# Tuning a minibinder against a PadR family regulator

The starting design is a 90-residue minibinder that lays its helix across the target, a bacterial transcription regulator with a PadR N-terminal domain.

Target sequence: MRTWVTQLRKGLVEFCVLKVLSRGESYGYQIVQSLRVLEELTVTESTVYAVLTRLGKDGCLQVRAAPSPDGPPRRYFSLTALGRRRLTEMNAYWNDLVAAIDLLGDREMGNGK

Starting binder: GGDYKIDSNGNAYYGKDYPITVKIIDASDKNVKILEINYRGKTYTAILYKDGEFKILGSEELSDDSKDYVFWTIASELEELMESFEEDEQ

A model of the two together, with the target as the first chain:
């Protein structure tokens, strides 16, 4: 098993779930469908539902129950203030990490400060 | 059927209209457990992996809302279902 690849993907799914919810509320399977367009993630249903459960336990999500057209009720998720803060911190870290990694391939370090 | 919790906002989710059960039907493999899901009188097979990931087989006929409900049911019972892997330890 490739532990590094597995760990990276799982962390990215959480980041992507937060991004989807930052645009508005969604329910679990709708989130799965939104993320499946990113083939690089190879998102599974179980991973999305596990991420939502963890985020809920961490206080990052609000839940609203609503009827569905032809089936059981939906649980709509949206971000709490804590959830939005977590997303902001993840975005900042991701941007810094990508920039730093790009510089490792480029021998010229540093713009003048 | 089963009972489901009322959320903190007072919205009720009742399984009586959407009866569902989940049980392990084959625990012989230490890395994989086979689940039987009965949802509204139809039977589905799911595969539960040691890392907590699961797949549901033959569910493509289900509406998105029914898939969502079935996945939540498994996820809500996952801690209990995962205990089957602890029983494999020697």
């Amino acid at each position: 098993m490739r532990t590094w690849v597995t760990q990276l993907r799982k962390g990215l799914v959480e980041f992507c779930v937060l991004k989807v919810l930052s645009r508005g509320e969604s329910y679990g399977y709708q989130i799965v469908q939104s993320l499946r367009v990113l083939e690089e993630l190879t998102v599974t249903e179980s991973t999305v539902y596990a991420v939502l459960t963890r985020l809920g336990k961490d206080g990052c999500l609000q839940v609203r129950a609503a009827p569905s057209p032809d089936g059981p009720p939906r649980r709509y998720f949206s971000l709490t203030a804590l959830g939005r803060r977590r997303l902001t911190e993840m975005n900042a870290y991701w941007n810094d990490l990508v920039a730093a990694i790009d510089l490792l391939g480029d021998r010229e370090m540093g713009n003048g400060k | 059927g089963g009972d489901y919790k009322i959320d903190s906002n007072g919205n009720a989710y009742y399984g009586k209209d959407y009866p569902i059960t989940v049980k392990i039907i084959d625990a012989s493999d230490k890395n994989v457990k086979i689940l039987e899901i009965n949802y509204r009188g139809k039977t589905y097979t799911a595969i539960l992996y040691k890392d907590g990931e699961f797949k549901i087989l033959g569910s493509e006929e289900l509406s998105d809302d029914s898939k969502d409900y079935v996945f939540w049911t498994i996820a809500s019972e996952l801690e209990e279902l995962m205990e089957s892997f602890e029983e494999d330890e020697q």

On that helix, Asp68 hydrogen bonds to the backbone of target Gly28 and Tyr29 and to target Tyr49, while Phe71 and Trp72 rest against that same Tyr49. Binder Asp65 and Glu79 form salt bridges with target Arg74 and Lys57, respectively. Away from the helix, binder Glu53 and Phe54 meet target Thr44 and Ser46, and binder Tyr18 lies against a target loop at Gly71 and Pro72.

Every structure and outcome here reflects a computational prediction, with no lab measurement behind it.

## 1. Asp7→Thr/Glu53→Asp

With Asp7→Thr/Glu53→Asp, predicted binding holds steady. Position 7, in the first strand, makes no lasting contact either way. In strand 6, the shorter acid at 53 trades a hydrogen bond to target Thr44 for one to Ser46, apparently an even exchange. The starting design remains the current lead.

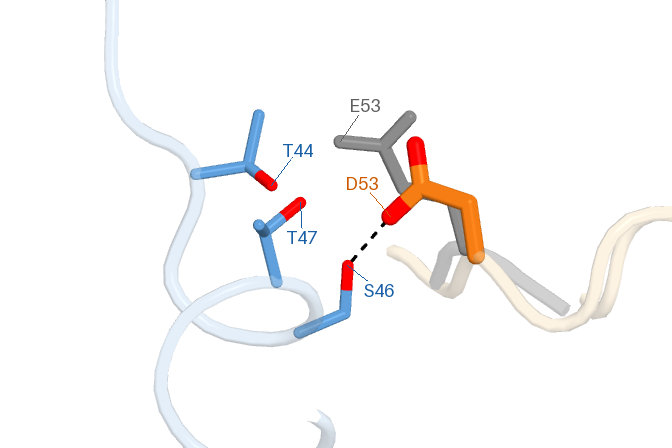
Glu53→Asp, with the old side chain in gray, the new one in orange, and target Thr44, Ser46 and Thr47 in blue. The close-ups each come from a single predicted structure, whose polar contacts are dashed; the text follows the consensus of the predictions, so the two can differ.

## 2. Asp68→Leu

Introduced into the helix, Asp68→Leu is a setback for modelled binding. Leucine touches target Tyr49 and Phe77 but cannot make aspartate's hydrogen bonds to Gly28, Tyr29 and Tyr49. The binder shifts, which suggests that those bonds help position it.

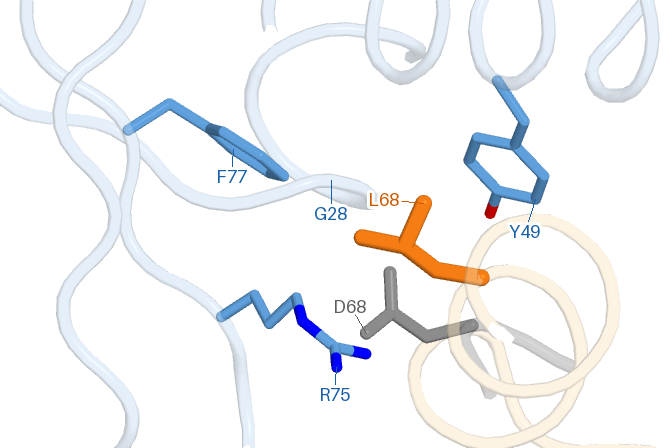
Asp68→Leu near target Gly28, Tyr49, Arg75 and Phe77, with the old binder overlaid on the new pose.

## 3. Ala12→Ile

Think of Ala12→Ile as a predicted upgrade to binding. Alanine in strand 2 has no consistent partner, whereas isoleucine reaches target Ala65, Pro73 and Arg75. Binder Ile6 and Tyr14 also gain contacts, so the larger hydrophobic side chain probably helps seat this part of the sheet. This becomes the current lead.

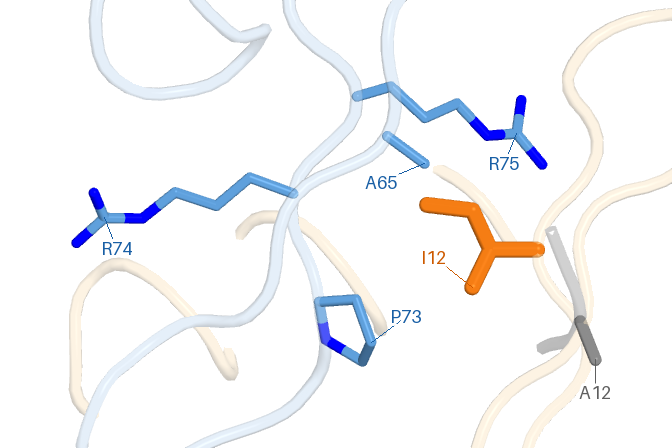
Ala12→Ile near target Ala65, Pro73, Arg74 and Arg75, with the old binder overlaid on the new pose.

## 4. Gly1→Tyr/Asp68→Phe

Gly1→Tyr/Asp68→Phe is expected to make the binder far inferior to the current lead. The terminal tyrosine finds no stable contact. Phe68 lies against target Gly28, Tyr49 and Phe77, but aspartate's hydrogen bonds are gone. Design 2 makes that loss the likely cause, though a cost from Tyr1 cannot be excluded.

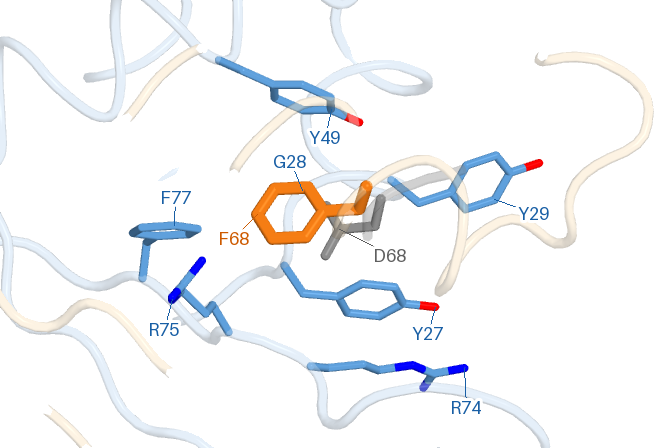
Asp68→Phe among target Tyr27, Gly28, Tyr29, Tyr49, Arg74, Arg75 and Phe77.

## 5. Asp3→Glu

Asp3→Glu leaves computed binding as it is. Neither acid engages the target from this loop position and the charge is unchanged, so the current lead stays.

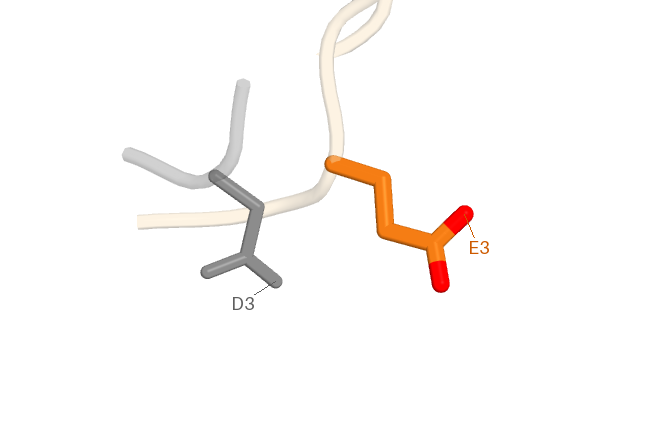
Asp3→Glu, with the old binder overlaid on the new pose and no target residue near enough to draw.

## 6. Trp72→Tyr

Trp72→Tyr is likely an improvement, per the model. This helix position keeps target Tyr49, Arg75 and Phe77 as partners and exchanges Leu52 for Thr53, while binder Ala75 now reaches target Tyr49. The smaller ring may let the helix settle more snugly. Tyr72 joins Ile12 in the current lead.

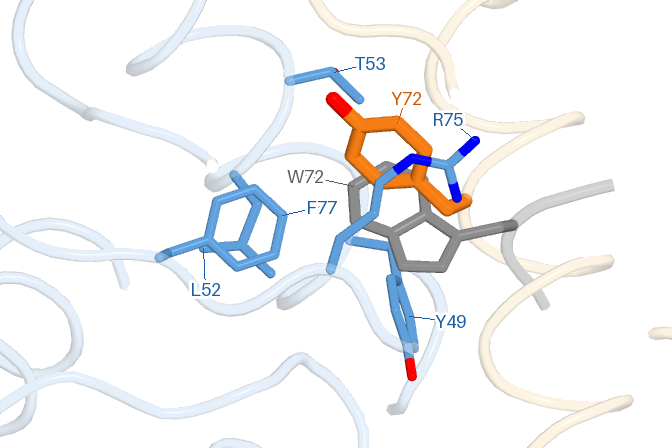
Trp72→Tyr beside target Tyr49, Leu52, Thr53, Arg75 and Phe77.

## 7. Tyr39→Arg

With Tyr39→Arg, predicted binding drops. From strand 4, arginine presses against target Pro72, which tyrosine only grazes. However, binder Tyr18 loses its hydrogen bond and packing at target Gly71 and Pro72, so the new contact seems to displace a more useful one.

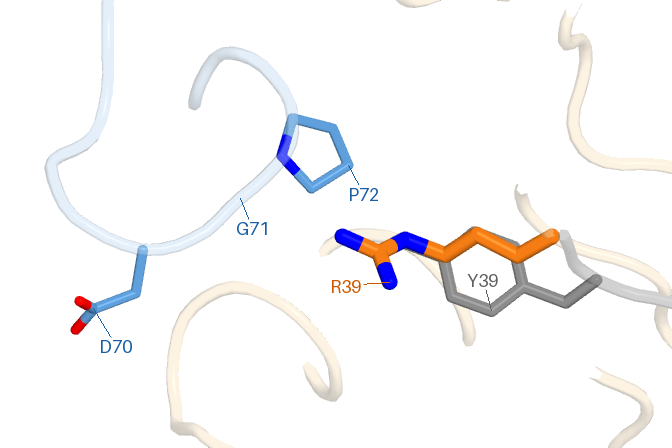
Tyr39→Arg near target Asp70, Gly71 and Pro72.

## 8. Phe54→Leu

In this binder, Phe54→Leu is a major setback for modelled binding. The strand's backbone hydrogen bond to target Ser46 survives, but packing against that serine disappears, and binder Tyr72 loses target Thr53. A flat ring probably covers this surface better than branched leucine can.

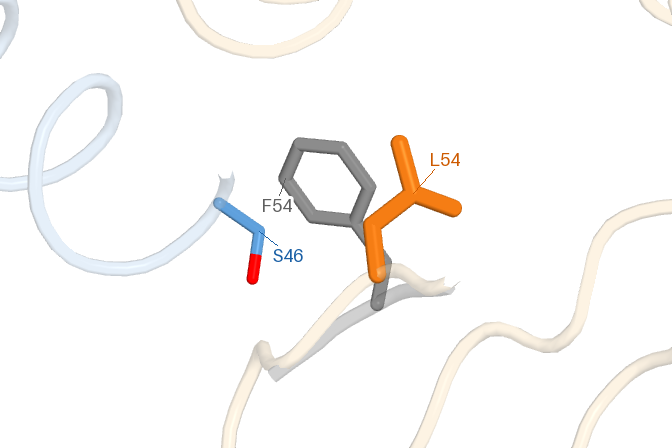
Phe54→Leu beside target Ser46.

## 9. Tyr4→Leu/Tyr18→Ile

Count Tyr4→Leu/Tyr18→Ile as a predicted downgrade. In strand 1, position 4 lets go of target Ala65. In the binder loop, Ile18 still touches target Pro72 but loses Gly71, having no hydroxyl to offer its backbone. Either loss, or both, could be responsible.

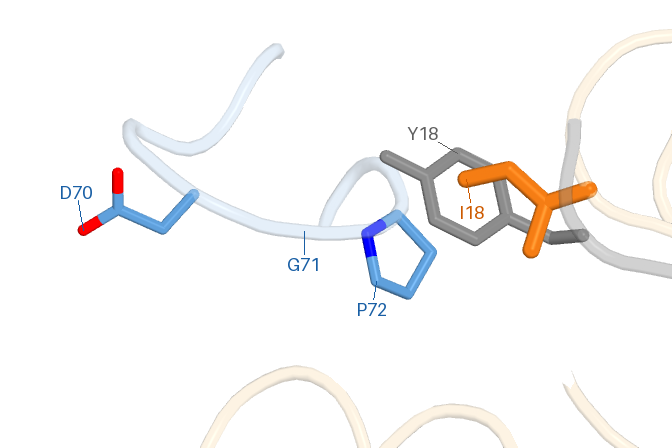
Tyr18→Ile near target Asp70, Gly71 and Pro72.

## 10. Glu53→Pro

Glu53→Pro is expected to leave binding far below that of the current lead, where glutamate hydrogen bonds to target Thr44, Ser46 and Thr47. Proline merely brushes this hydroxyl cluster, and binder Asp51 loses its salt bridge to target Lys10. Since aspartate is tolerated in design 1, the trouble is plausibly the missing carboxylate, proline's poor fit in a strand, or both.

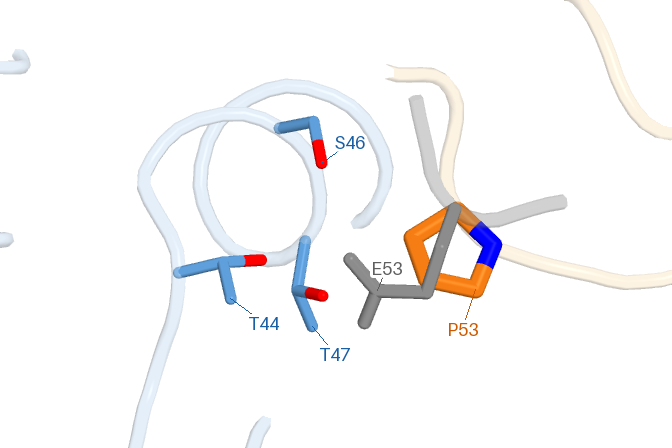
Glu53→Pro beside target Thr44, Ser46 and Thr47.

## 11. Asp65→Leu/Ser66→Leu

Asp65→Leu/Ser66→Leu sharply weakens computed binding, and the binder can no longer be placed reliably. In the current lead's helix, Asp65 hydrogen bonds to target Ser68 and pairs with Arg74, while Ser66 only skims target Pro72. Removing the acid is the natural suspect, but this design cannot separate the two substitutions.

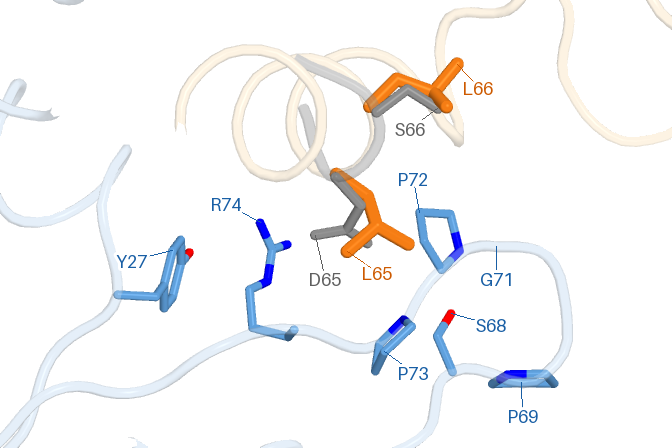
Asp65→Leu/Ser66→Leu with target Tyr27, Ser68, Pro69, Gly71, Pro72, Pro73 and Arg74.

## 12. Phe54→Tyr

Phe54→Tyr is likely a setback, per the model. Tyrosine keeps both the backbone hydrogen bond and the packing at target Ser46, so the contacts do not explain why the added hydroxyl hurts.

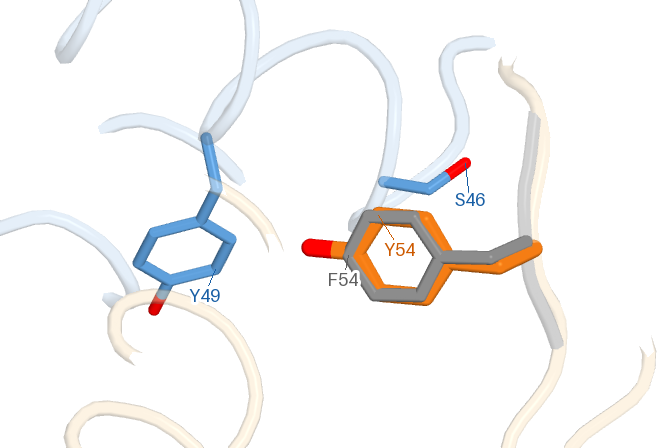
Phe54→Tyr beside target Ser46 and Tyr49.

## 13. Phe71→Val

With Phe71→Val, predicted binding drops steeply. Valine retains target Tyr49 but no longer reaches Glu45. Binder Asp64 also loses its hydrogen bond to target Tyr29, and Asp68 its bonds to the target backbone. A short, beta-branched residue may support this stretch of helix poorly.

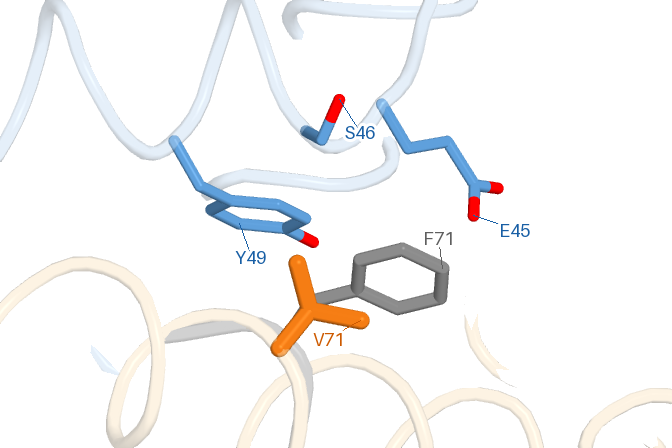
Phe71→Val near target Glu45, Ser46 and Tyr49.

## 14. Leu78→Ala

Placed further along the helix, Leu78→Ala is a setback for modelled binding. Contact with target Ala50 vanishes, and the salt bridge to target Lys57 passes from binder Glu79 to Glu83. Leucine's reach presumably helps hold this end down.

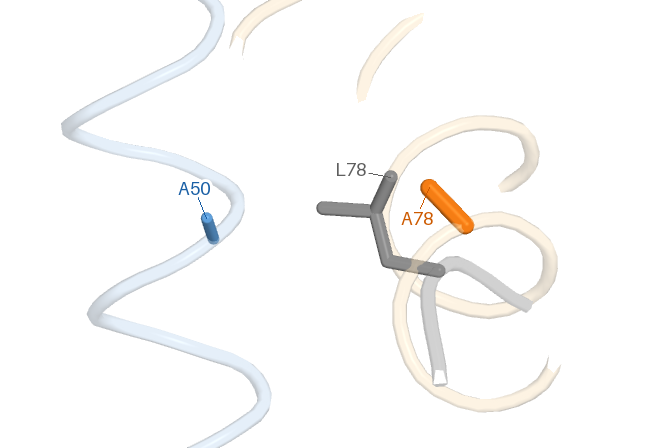
Leu78→Ala beside target Ala50.

## 15. Gly52→Ala/Phe71→Met

Think of Gly52→Ala/Phe71→Met as a predicted upgrade. Long, flexible methionine keeps target Glu45 and Tyr49 and adds Ser46, while binder Lys67 gains a salt bridge to target Glu45. Ala52 makes no lasting contact but could stiffen strand 6, so the credit belongs to the pair. Both enter the current lead.

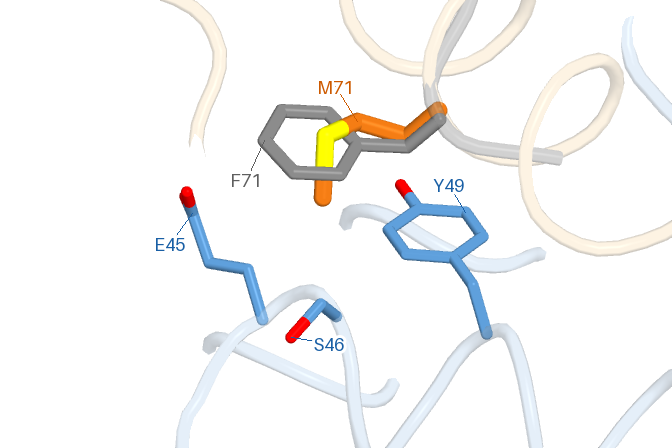
Phe71→Met near target Glu45, Ser46 and Tyr49.

## 16. Asp3→Glu/Gly10→Met

Asp3→Glu/Gly10→Met is expected to bind on par with the current lead. In strand 2, Gly10 only grazes target Val63, and neither new side chain finds a steady partner. Neither is kept.

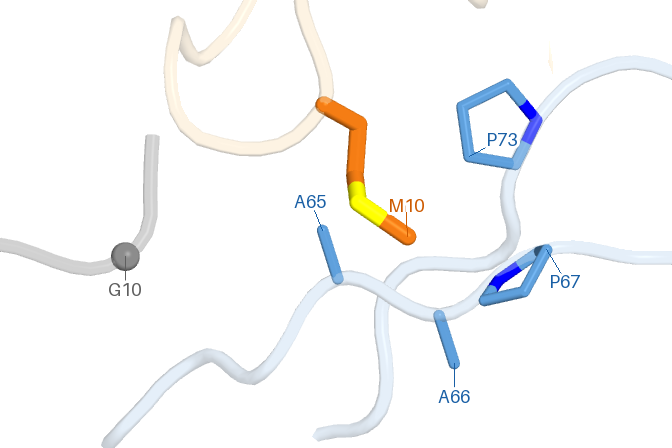
Gly10→Met with target Ala65, Ala66, Pro67 and Pro73, the old binder overlaid on the new pose.

## 17. Asp3→Glu/Thr73→Glu

Asp3→Glu/Thr73→Glu leaves computed binding about the same. Position 3 again has no partner, while Glu73 on the helix gains a salt bridge to target Arg75. The cost of pulling water off both charges may offset their attraction. The current lead is unchanged.

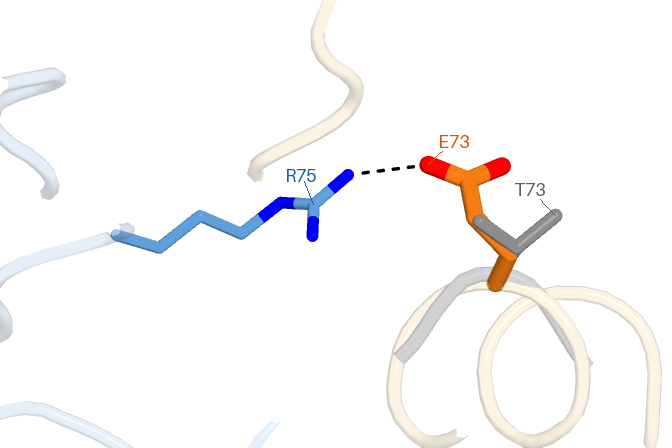
Thr73→Glu beside target Arg75.

## What this target wants

The best design carries Ala12→Ile/Gly52→Ala/Phe71→Met/Trp72→Tyr. It is predicted to bind far better than the starting design, with a confidently modelled interface.

Final binder: GGDYKIDSNGNIYYGKDYPITVKIIDASDKNVKILEINYRGKTYTAILYKDAEFKILGSEELSDDSKDYVMYTIASELEELMESFEEDEQ

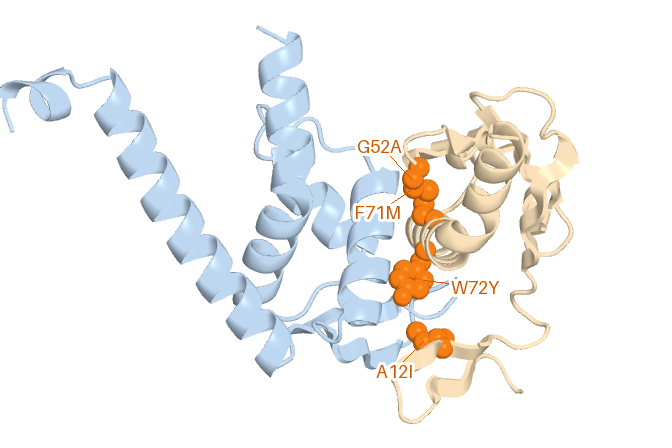
The final complex, with the target in pale blue, the binder in pale orange, and side chains that differ from the start as orange spheres.

The predictions favor small acids on the binder helix: Asp68 for the target backbone at Gly28 and Tyr29, and probably Asp65 for target Ser68 and Arg74. Around target Tyr49, they favor tyrosine over tryptophan at binder position 72 and a long hydrophobic side chain at 71, with Leu78 extending the packing to target Ala50.

Beside the helix, they favor an acid at binder position 53 for the target's hydroxyl cluster, phenylalanine at 54 against target Ser46, and isoleucine at 12 against target Ala65. Binder Tyr18 also looks worth keeping, since both designs that specifically lose its bond to target Gly71 fare worse.

They disfavor hydrophobic replacements for those helix acids, proline at 53, leucine or tyrosine at 54, and short side chains at 71 or 78. The substitutions tried at peripheral positions 3, 7 and 10 bring no predicted gain, and neither does the extra salt bridge from 73.